A binder for this site on a glycosyltransferase family 4 protein from Escherichia coli has to satisfy two kinds of chemistry. A largely hydrophobic strand offers backbone groups for hydrogen bonding, while the neighboring helices and loops mix nonpolar side chains with charged ones that are costly to bury without a partner.

Target sequence: VASLMVMPSTCESFGMAAVEAAACGVPVMVSNTGGLPCVIHHERTGILLPPDNRPAWLEALHAYLSAPAGFAKMAAMARRDVMSRFSMEVT

Starting 90-residue minibinder: MSKARRKFLELIVDFLDVQESILKKLKKKKKKYVEEPITVKFGGFPIIFPTPKVKDDDDDDKEIREKIEKKYIKEFKKVAKEIKKEKAKA

Predicted complex (target, then binder):
């Protein structure tokens, strides 16, 4: 069972990985670049971080790993949001 | 935050930078790839990295990428053991 997905700067494939992680209720931290801001809404459904800001990444990772339960609501909102917008289920 | 826990967070960021470089190179060469997750544990807490896997076309850099991935996985495991030792002492 996954607890956090982290992603670097984006290509199209990694944008779909963020959608898939959100659909599974996995909290995500992704770069604020490419198509990722269309998938993840900062501080509502996940964490968007500047790709060139190492201190920001370290701070966010520290906050999450220190209190991962505090991100459960965000992950649940992300799942509901992407399931609605991206039709994650296949028949 | 302990020295071992800080090391682990820095490894996460370092590995993300390496993955970004790999992705930029694959895009520049117009290589097709799929994602394959790698999981490492932070004190029993799983962290997932979607890593690019190039299908077996003309992939000259496969061995280099695999060597780099193995290096980071080894380092994650080393630091994870240090974190477990710290937890057991607390």

The starting design lays its first helix against the target helix running from Arg54 to Leu65, and pairs its second strand with target Leu4 and Val6. All structures and binding effects described here are computed predictions, not experimental measurements.

## Trial 1

D14S+E35Q is expected to reduce affinity relative to the starting design. Originally, binder Asp14 in the first helix forms a salt bridge with target Arg54, while Glu35 in the first strand touches target Ala17 and lies near the like-charged target Glu20. The variant has no reliable pose, so its contacts are unknown. Losing the salt bridge may cost more than relieving the repulsion gains.

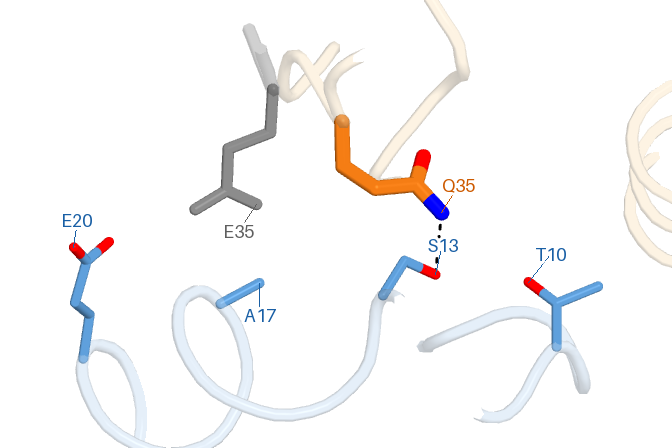
E35Q near target Ser13, Ala17 and Glu20, with the old side chain gray, the new one orange and target residues blue. These views use one predicted model apiece and draw its polar contacts as dashes; the discussion ignores those that don't recur across predictions.

## Trial 2

With E35P+F42V+P46E, the modelled interface improves. In the second strand, binder Pro46 only rests against target Ala2 and Ser3. Glu46 makes backbone hydrogen bonds with Ala2 and Leu4 and also bonds to Ser3, plausibly helped by the backbone NH that proline lacks. Binder Pro35 removes a repulsive charge and adds contact with target Phe14. Val42 gives up the hold of Phe42 on target Leu65, which binder Arg5 and Phe8 now reach. Credit cannot be divided, and all three mutations pass into the current lead.

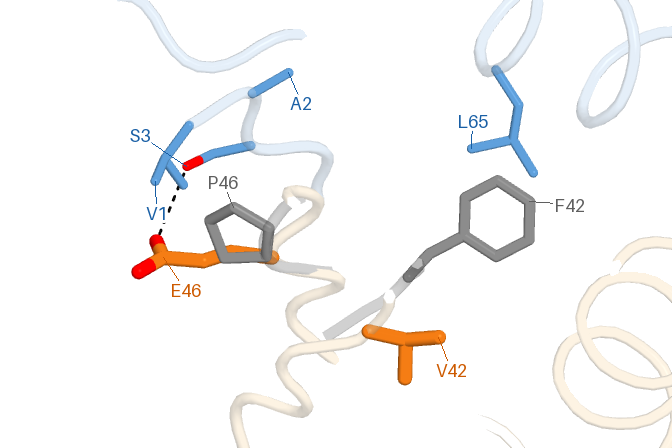
P46E and F42V with target Val1, Ala2, Ser3 and Leu65.

## Trial 3

L9N+K27V+Y33L is a poorer predicted binder than the current lead. Binder Leu9, in the first helix, lies against target Leu61, His62 and Leu65. Asn9 touches Leu58 and hydrogen bonds to His62, probably a poor exchange on so nonpolar a surface. Further along the helix, Val27 loses the salt bridge of Lys27 with target Glu12. Position 33 makes only glancing contact either way.

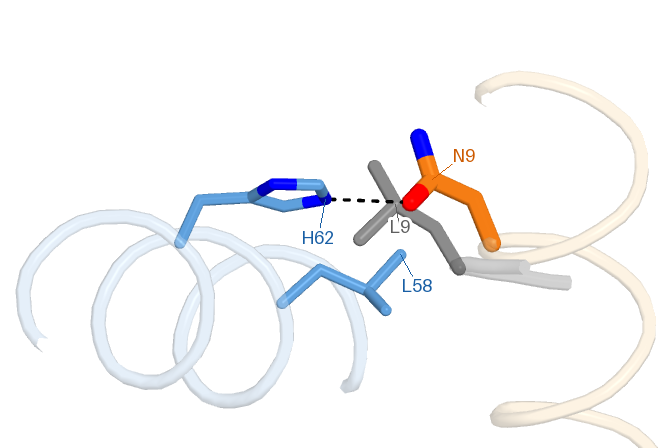
L9N with target Leu58 and His62, the old binder overlaid on the new pose.

## Trial 4

L23I+F45R+E46D leaves predicted affinity essentially unchanged, and the current lead stays. Binder Phe45, in the second strand, covers target Ala2, Tyr64, Leu65 and Pro68. Arg45 keeps all but Ala2, presumably through its long aliphatic stem, and hydrogen bonds to the Leu65 backbone. Asp46 preserves the strand pairing without the bond to target Ser3. In the helix, Ile23 retains target Cys11 and Phe14 but loses Pro8.

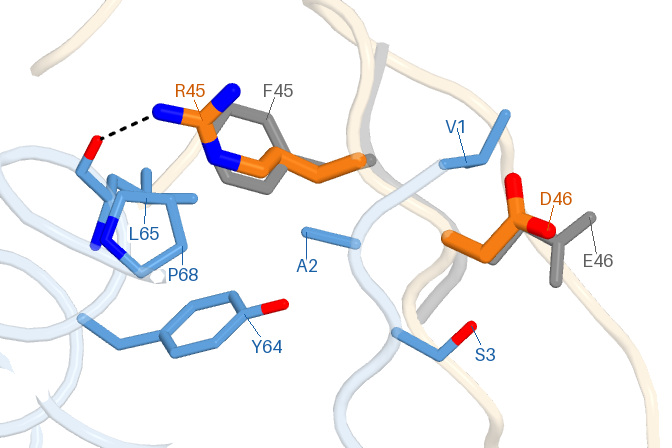
F45R and E46D with target Ala2, Ser3, Tyr64, Leu65 and Pro68.

## Trial 5

The modelled interface deteriorates sharply with V13I+Q19S+G44D. In the helix, Ile13 adds target Leu61 to the contacts of Val13 with Arg54, Trp57 and Leu58, and Ser19 loses a faint touch on target Pro8. Loop residue 44 keeps its backbone bond to target Ala2. However, binder Leu16 parts from target Met7 and Trp57, and binder Phe49 from target Val6. Added bulk at 13 or the loss of a flexible glycine could disturb the fit.

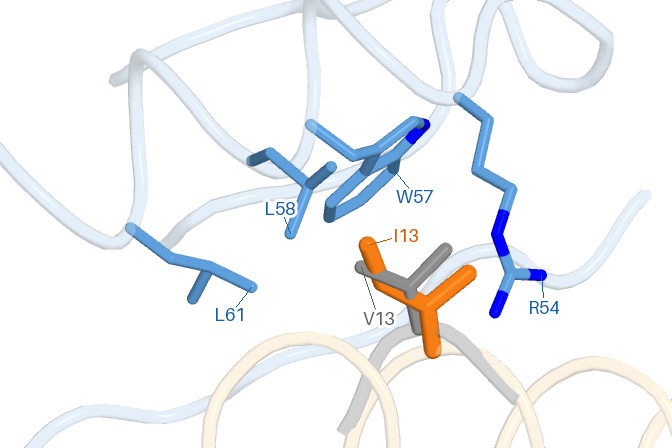
V13I with target Arg54, Trp57, Leu58 and Leu61.

## Trial 6

I12L+L23H+F45Y underperforms in silico. Helix residue 12 touches target Leu61 in both forms. His23 trades the contacts of Leu23 with target Pro8, Cys11 and Phe14 for Ser9, and Tyr45 bonds to the target Leu65 backbone but loses Ala2 and Pro68. Reduced nonpolar coverage at either position could account for the result.

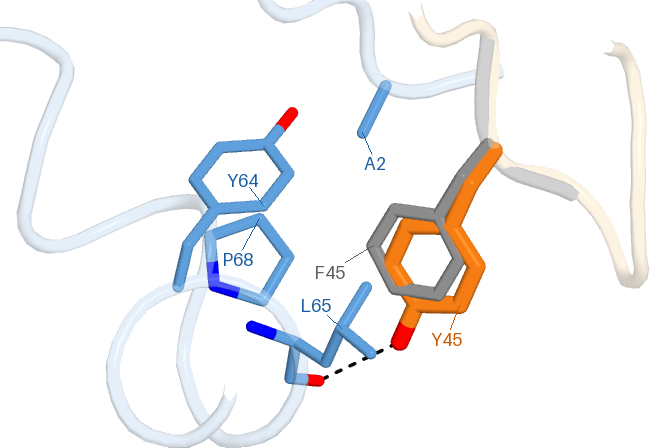
F45Y with target Ala2, Tyr64, Leu65 and Pro68.

## Trial 7

L16I+S21R, both in the first helix, is expected to enhance affinity, and the pair joins the current lead. Ile16 meets the same target residues as Leu16 (Val6, Met7, Pro8 and Trp57), and neither Ser21 nor Arg21 holds a stable contact. Nearby, binder Gln19 settles against target Pro8, and binder Glu20 switches its hydrogen bond from target Ser9 to Ser31. The direct contacts do not explain the gain, though the helix may sit a little differently.

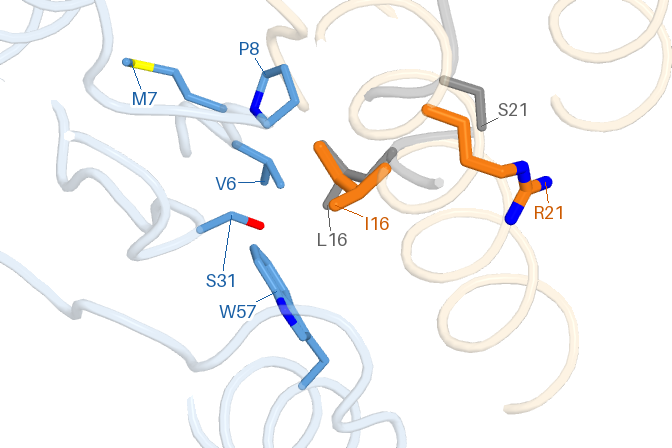
L16I and S21R with target Val6, Met7, Pro8, Ser31 and Trp57.

## Trial 8

F45D+E46P is predicted to be very harmful. Asp45 abandons the target patch around Tyr64, Leu65 and Pro68 and merely grazes Ser3, as might be expected of a short, charged side chain. Pro46 replaces the backbone bonds to target Ala2 and Leu4 with one to Ser3, and binder Gly44 loses its bond to Ala2. Both packing and strand pairing appear to suffer.

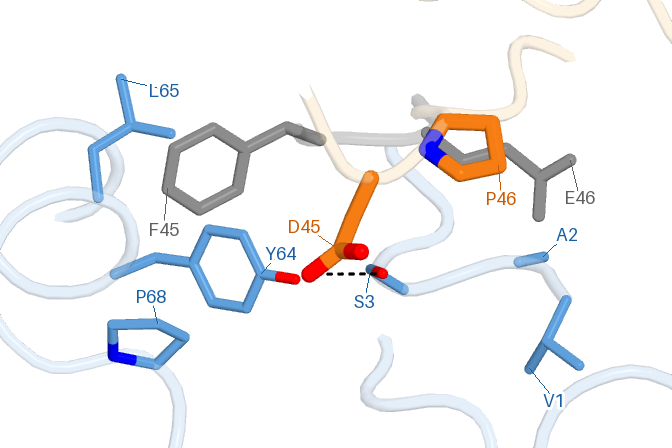
E46P and F45D with target Ala2, Ser3, Tyr64, Leu65 and Pro68.

## Trial 9

F45L+I48S is a much poorer predicted binder. Leu45 keeps target Leu65 and Pro68 but misses Ala2 and Tyr64. In the same strand, Ser48 retains the backbone bonds of Ile48 to target Leu4 and Val6 and still touches Met5. Serine offers less nonpolar surface and favors strands less than isoleucine, so either mutation may contribute.

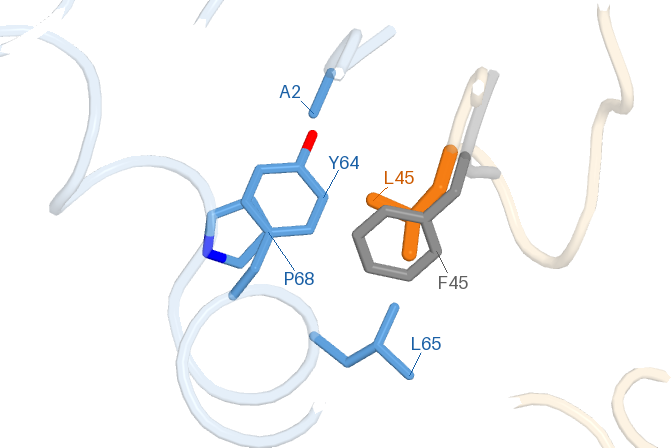
F45L with target Ala2, Tyr64, Leu65 and Pro68.

## Trial 10

E46P+P50L+P52E, all in the second strand, is expected to reduce affinity greatly. In the current lead, Glu46 pairs with the target strand, Pro50 nestles among target Met5, Met7, Phe14 and Ala17, and Pro52 lies on Phe14. No dependable pose emerges for the variant. Altering both ends of the strand may remove too much of its support.

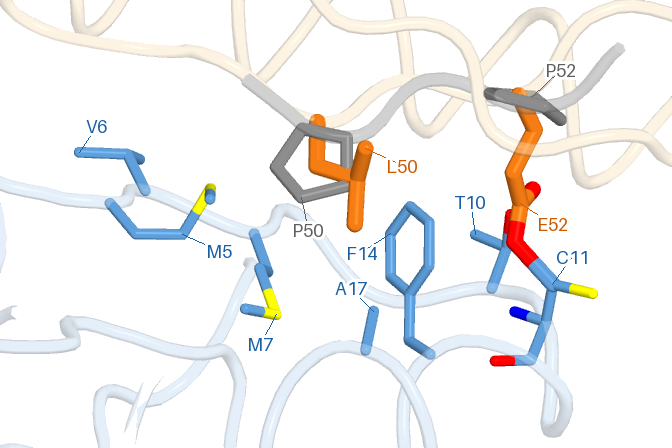
P50L and P52E with target Met5, Met7, Phe14 and Ala17.

## Trial 11

R5Y+I16N+I47L underperforms badly in silico. Asn16 keeps target Val6 and Pro8 but loses Met7 and Trp57, and binder Glu20 no longer bonds to target Ser31. Earlier in the helix, Tyr5 loses a marginal contact with target Leu65, while strand residue 47 stays on target Leu4. A polar amide in the hydrophobic pocket around position 16 is the likeliest cause.

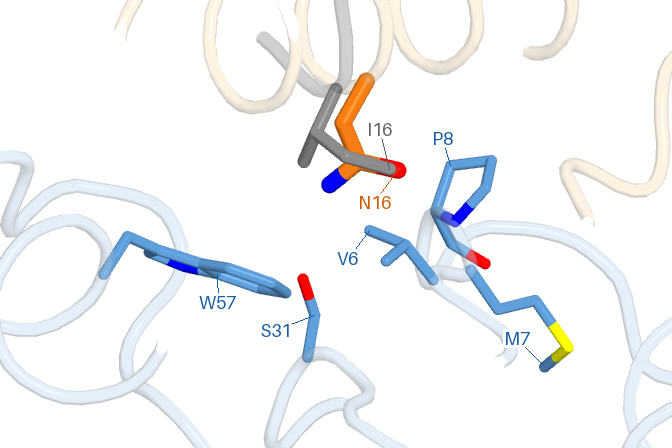
I16N with target Val6, Met7, Pro8, Ser31 and Trp57.

## Trial 12

E46D+P52E is predicted to be strongly harmful. Asp46 again keeps its backbone pairing and loses the bond to target Ser3. Glu52 still touches target Phe14 and gains a hydrogen bond to Ser13, but binder Tyr33 and Pro35 both leave Phe14. Since the variant with Asp46 in trial 4 holds level, suspicion falls on replacing a rigid proline with a charge beside this aromatic ring.

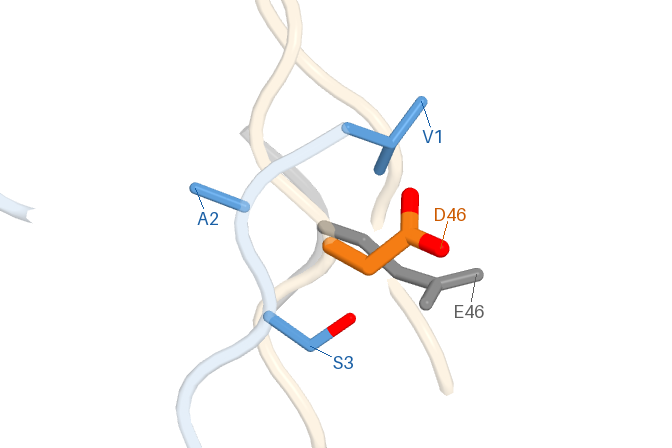
E46D with target Val1, Ala2 and Ser3.

## Trial 13

With P35K+E46Q, the modelled interface deteriorates. Gln46 reproduces the contacts of Glu46, whereas Lys35 leaves target Phe14 and Ala17 for Cys11. In the helix, binder Gln19 and Glu20 lose target Pro8 and Ser31, respectively. This points tentatively to position 35, where compact proline may suit the nonpolar surface better than a long, charged side chain.

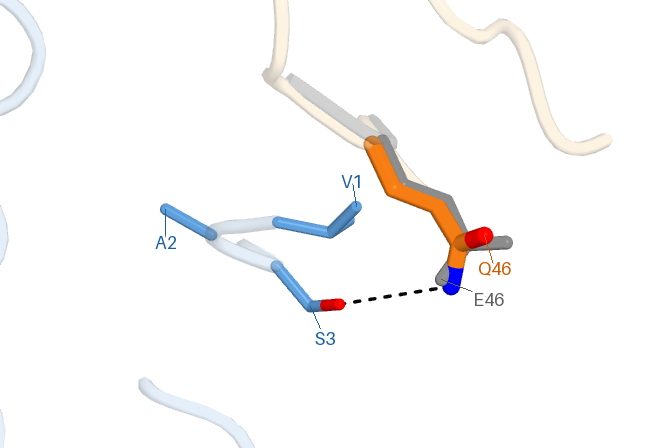
E46Q with target Val1, Ala2 and Ser3.

## Trial 14

R5I+L11I is expected to reduce affinity. Both sit at the margin of the helix interface: residue 5 only brushes target Leu65 before and after, and residue 11 has no lasting contact. Binder Ile16 loses target Met7, and binder Glu20 bonds to target Ser9 instead of Ser31. The contacts give no clear cause, although isoleucine favors helices less than the residues it replaces.

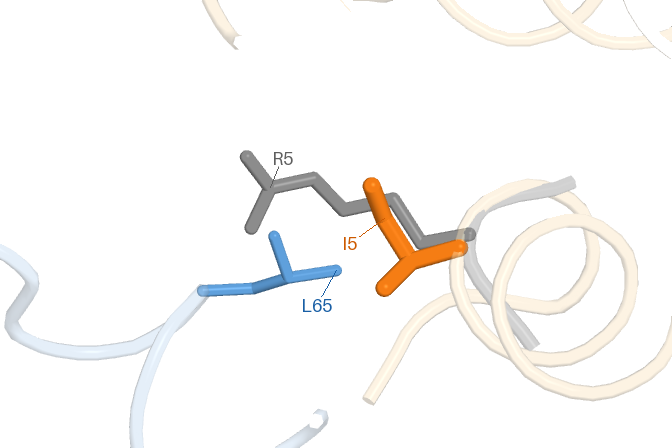
R5I with target Leu65.

## Trial 15

L23I+T51Y is predicted to be harmless, with no real gain, and is not carried forward. Ile23 matches Leu23 against target Pro8 and Phe14, and in the second strand Tyr51 loses only the light touch of Thr51 on Phe14. Together with trial 4, this suggests that either aliphatic side chain serves at position 23.

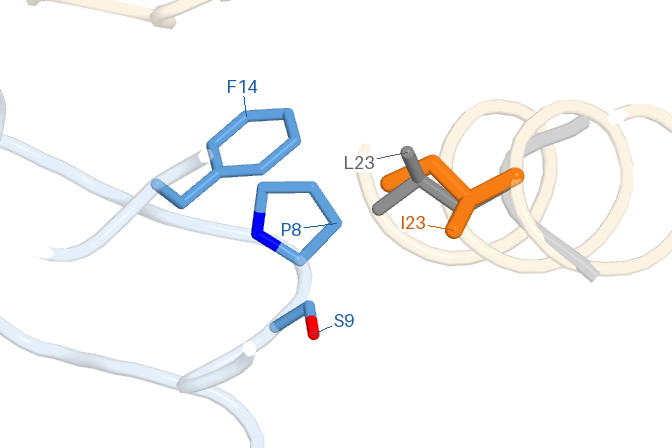
L23I with target Pro8, Ser9 and Phe14.

## Trial 16

D17L+G43D outperforms the current lead in silico, and both mutations are kept. Binder Asp17, in the first helix, sits close to the like-charged target Asp52. Leu17 removes that repulsion and lies against Asp52 and Arg54. Binder Arg21 now forms a salt bridge with Asp52, and binder Glu20 bonds to its backbone, although Ile16 loses target Pro8 and Pro35 loses target Ala17. Loop residue 43 has no stable contact in either form, so D17L is the more likely source of the gain.

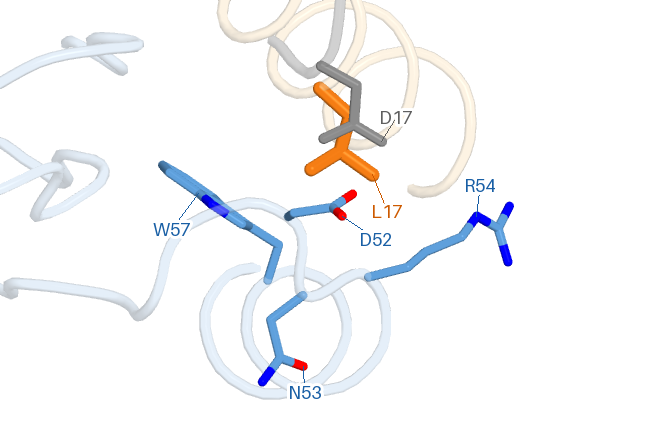
D17L with target Asp52, Asn53, Arg54 and Trp57.

## The resulting design

The best design carries L16I+D17L+S21R+E35P+F42V+G43D+P46E. It is a far better predicted binder than the starting design, and its interface is modelled with confidence.

Final sequence: MSKARRKFLELIVDFILVQERILKKLKKKKKKYVPEPITVKVDGFEIIFPTPKVKDDDDDDKEIREKIEKKYIKEFKKVAKEIKKEKAKA

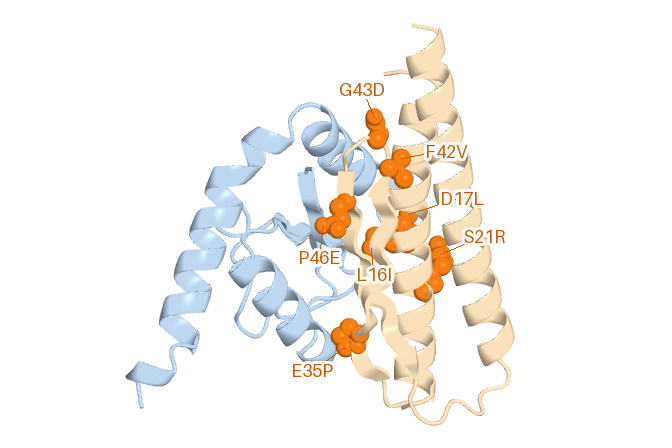
The final complex, with the target pale blue, the binder pale orange and side chains that differ from the start as orange spheres.

## What the predictions favor

Because mutations come in groups, preferences at single positions are inferences. Along the binder helix, the predictions favor aliphatic side chains: Leu9, Ile12 and Val13 against the target surface formed by Trp57, Leu58, Leu61 and Leu65, Ile16 against Val6, Met7 and Trp57, and leucine or isoleucine at 23 against Pro8 and Phe14. Around target Asp52 and Arg54, they favor neutral Leu17, with binder Arg21 and Asp14 supplying the opposite charges.

The binder's second strand does best with backbone pairing from residues 44, 46 and 48 to target Ala2, Leu4 and Val6. Position 45 prefers a side chain that spans target Tyr64, Leu65 and Pro68, as phenylalanine and arginine do, and prolines at 35, 50 and 52 suit the surface around target Phe14.

The predictions argue against proline at binder position 46, small polar residues at 9, 16, 45 and 48, charge at 35 and 52, and an acid at 17. On this target, a new hydrogen bond seldom appears to make up for lost hydrophobic packing.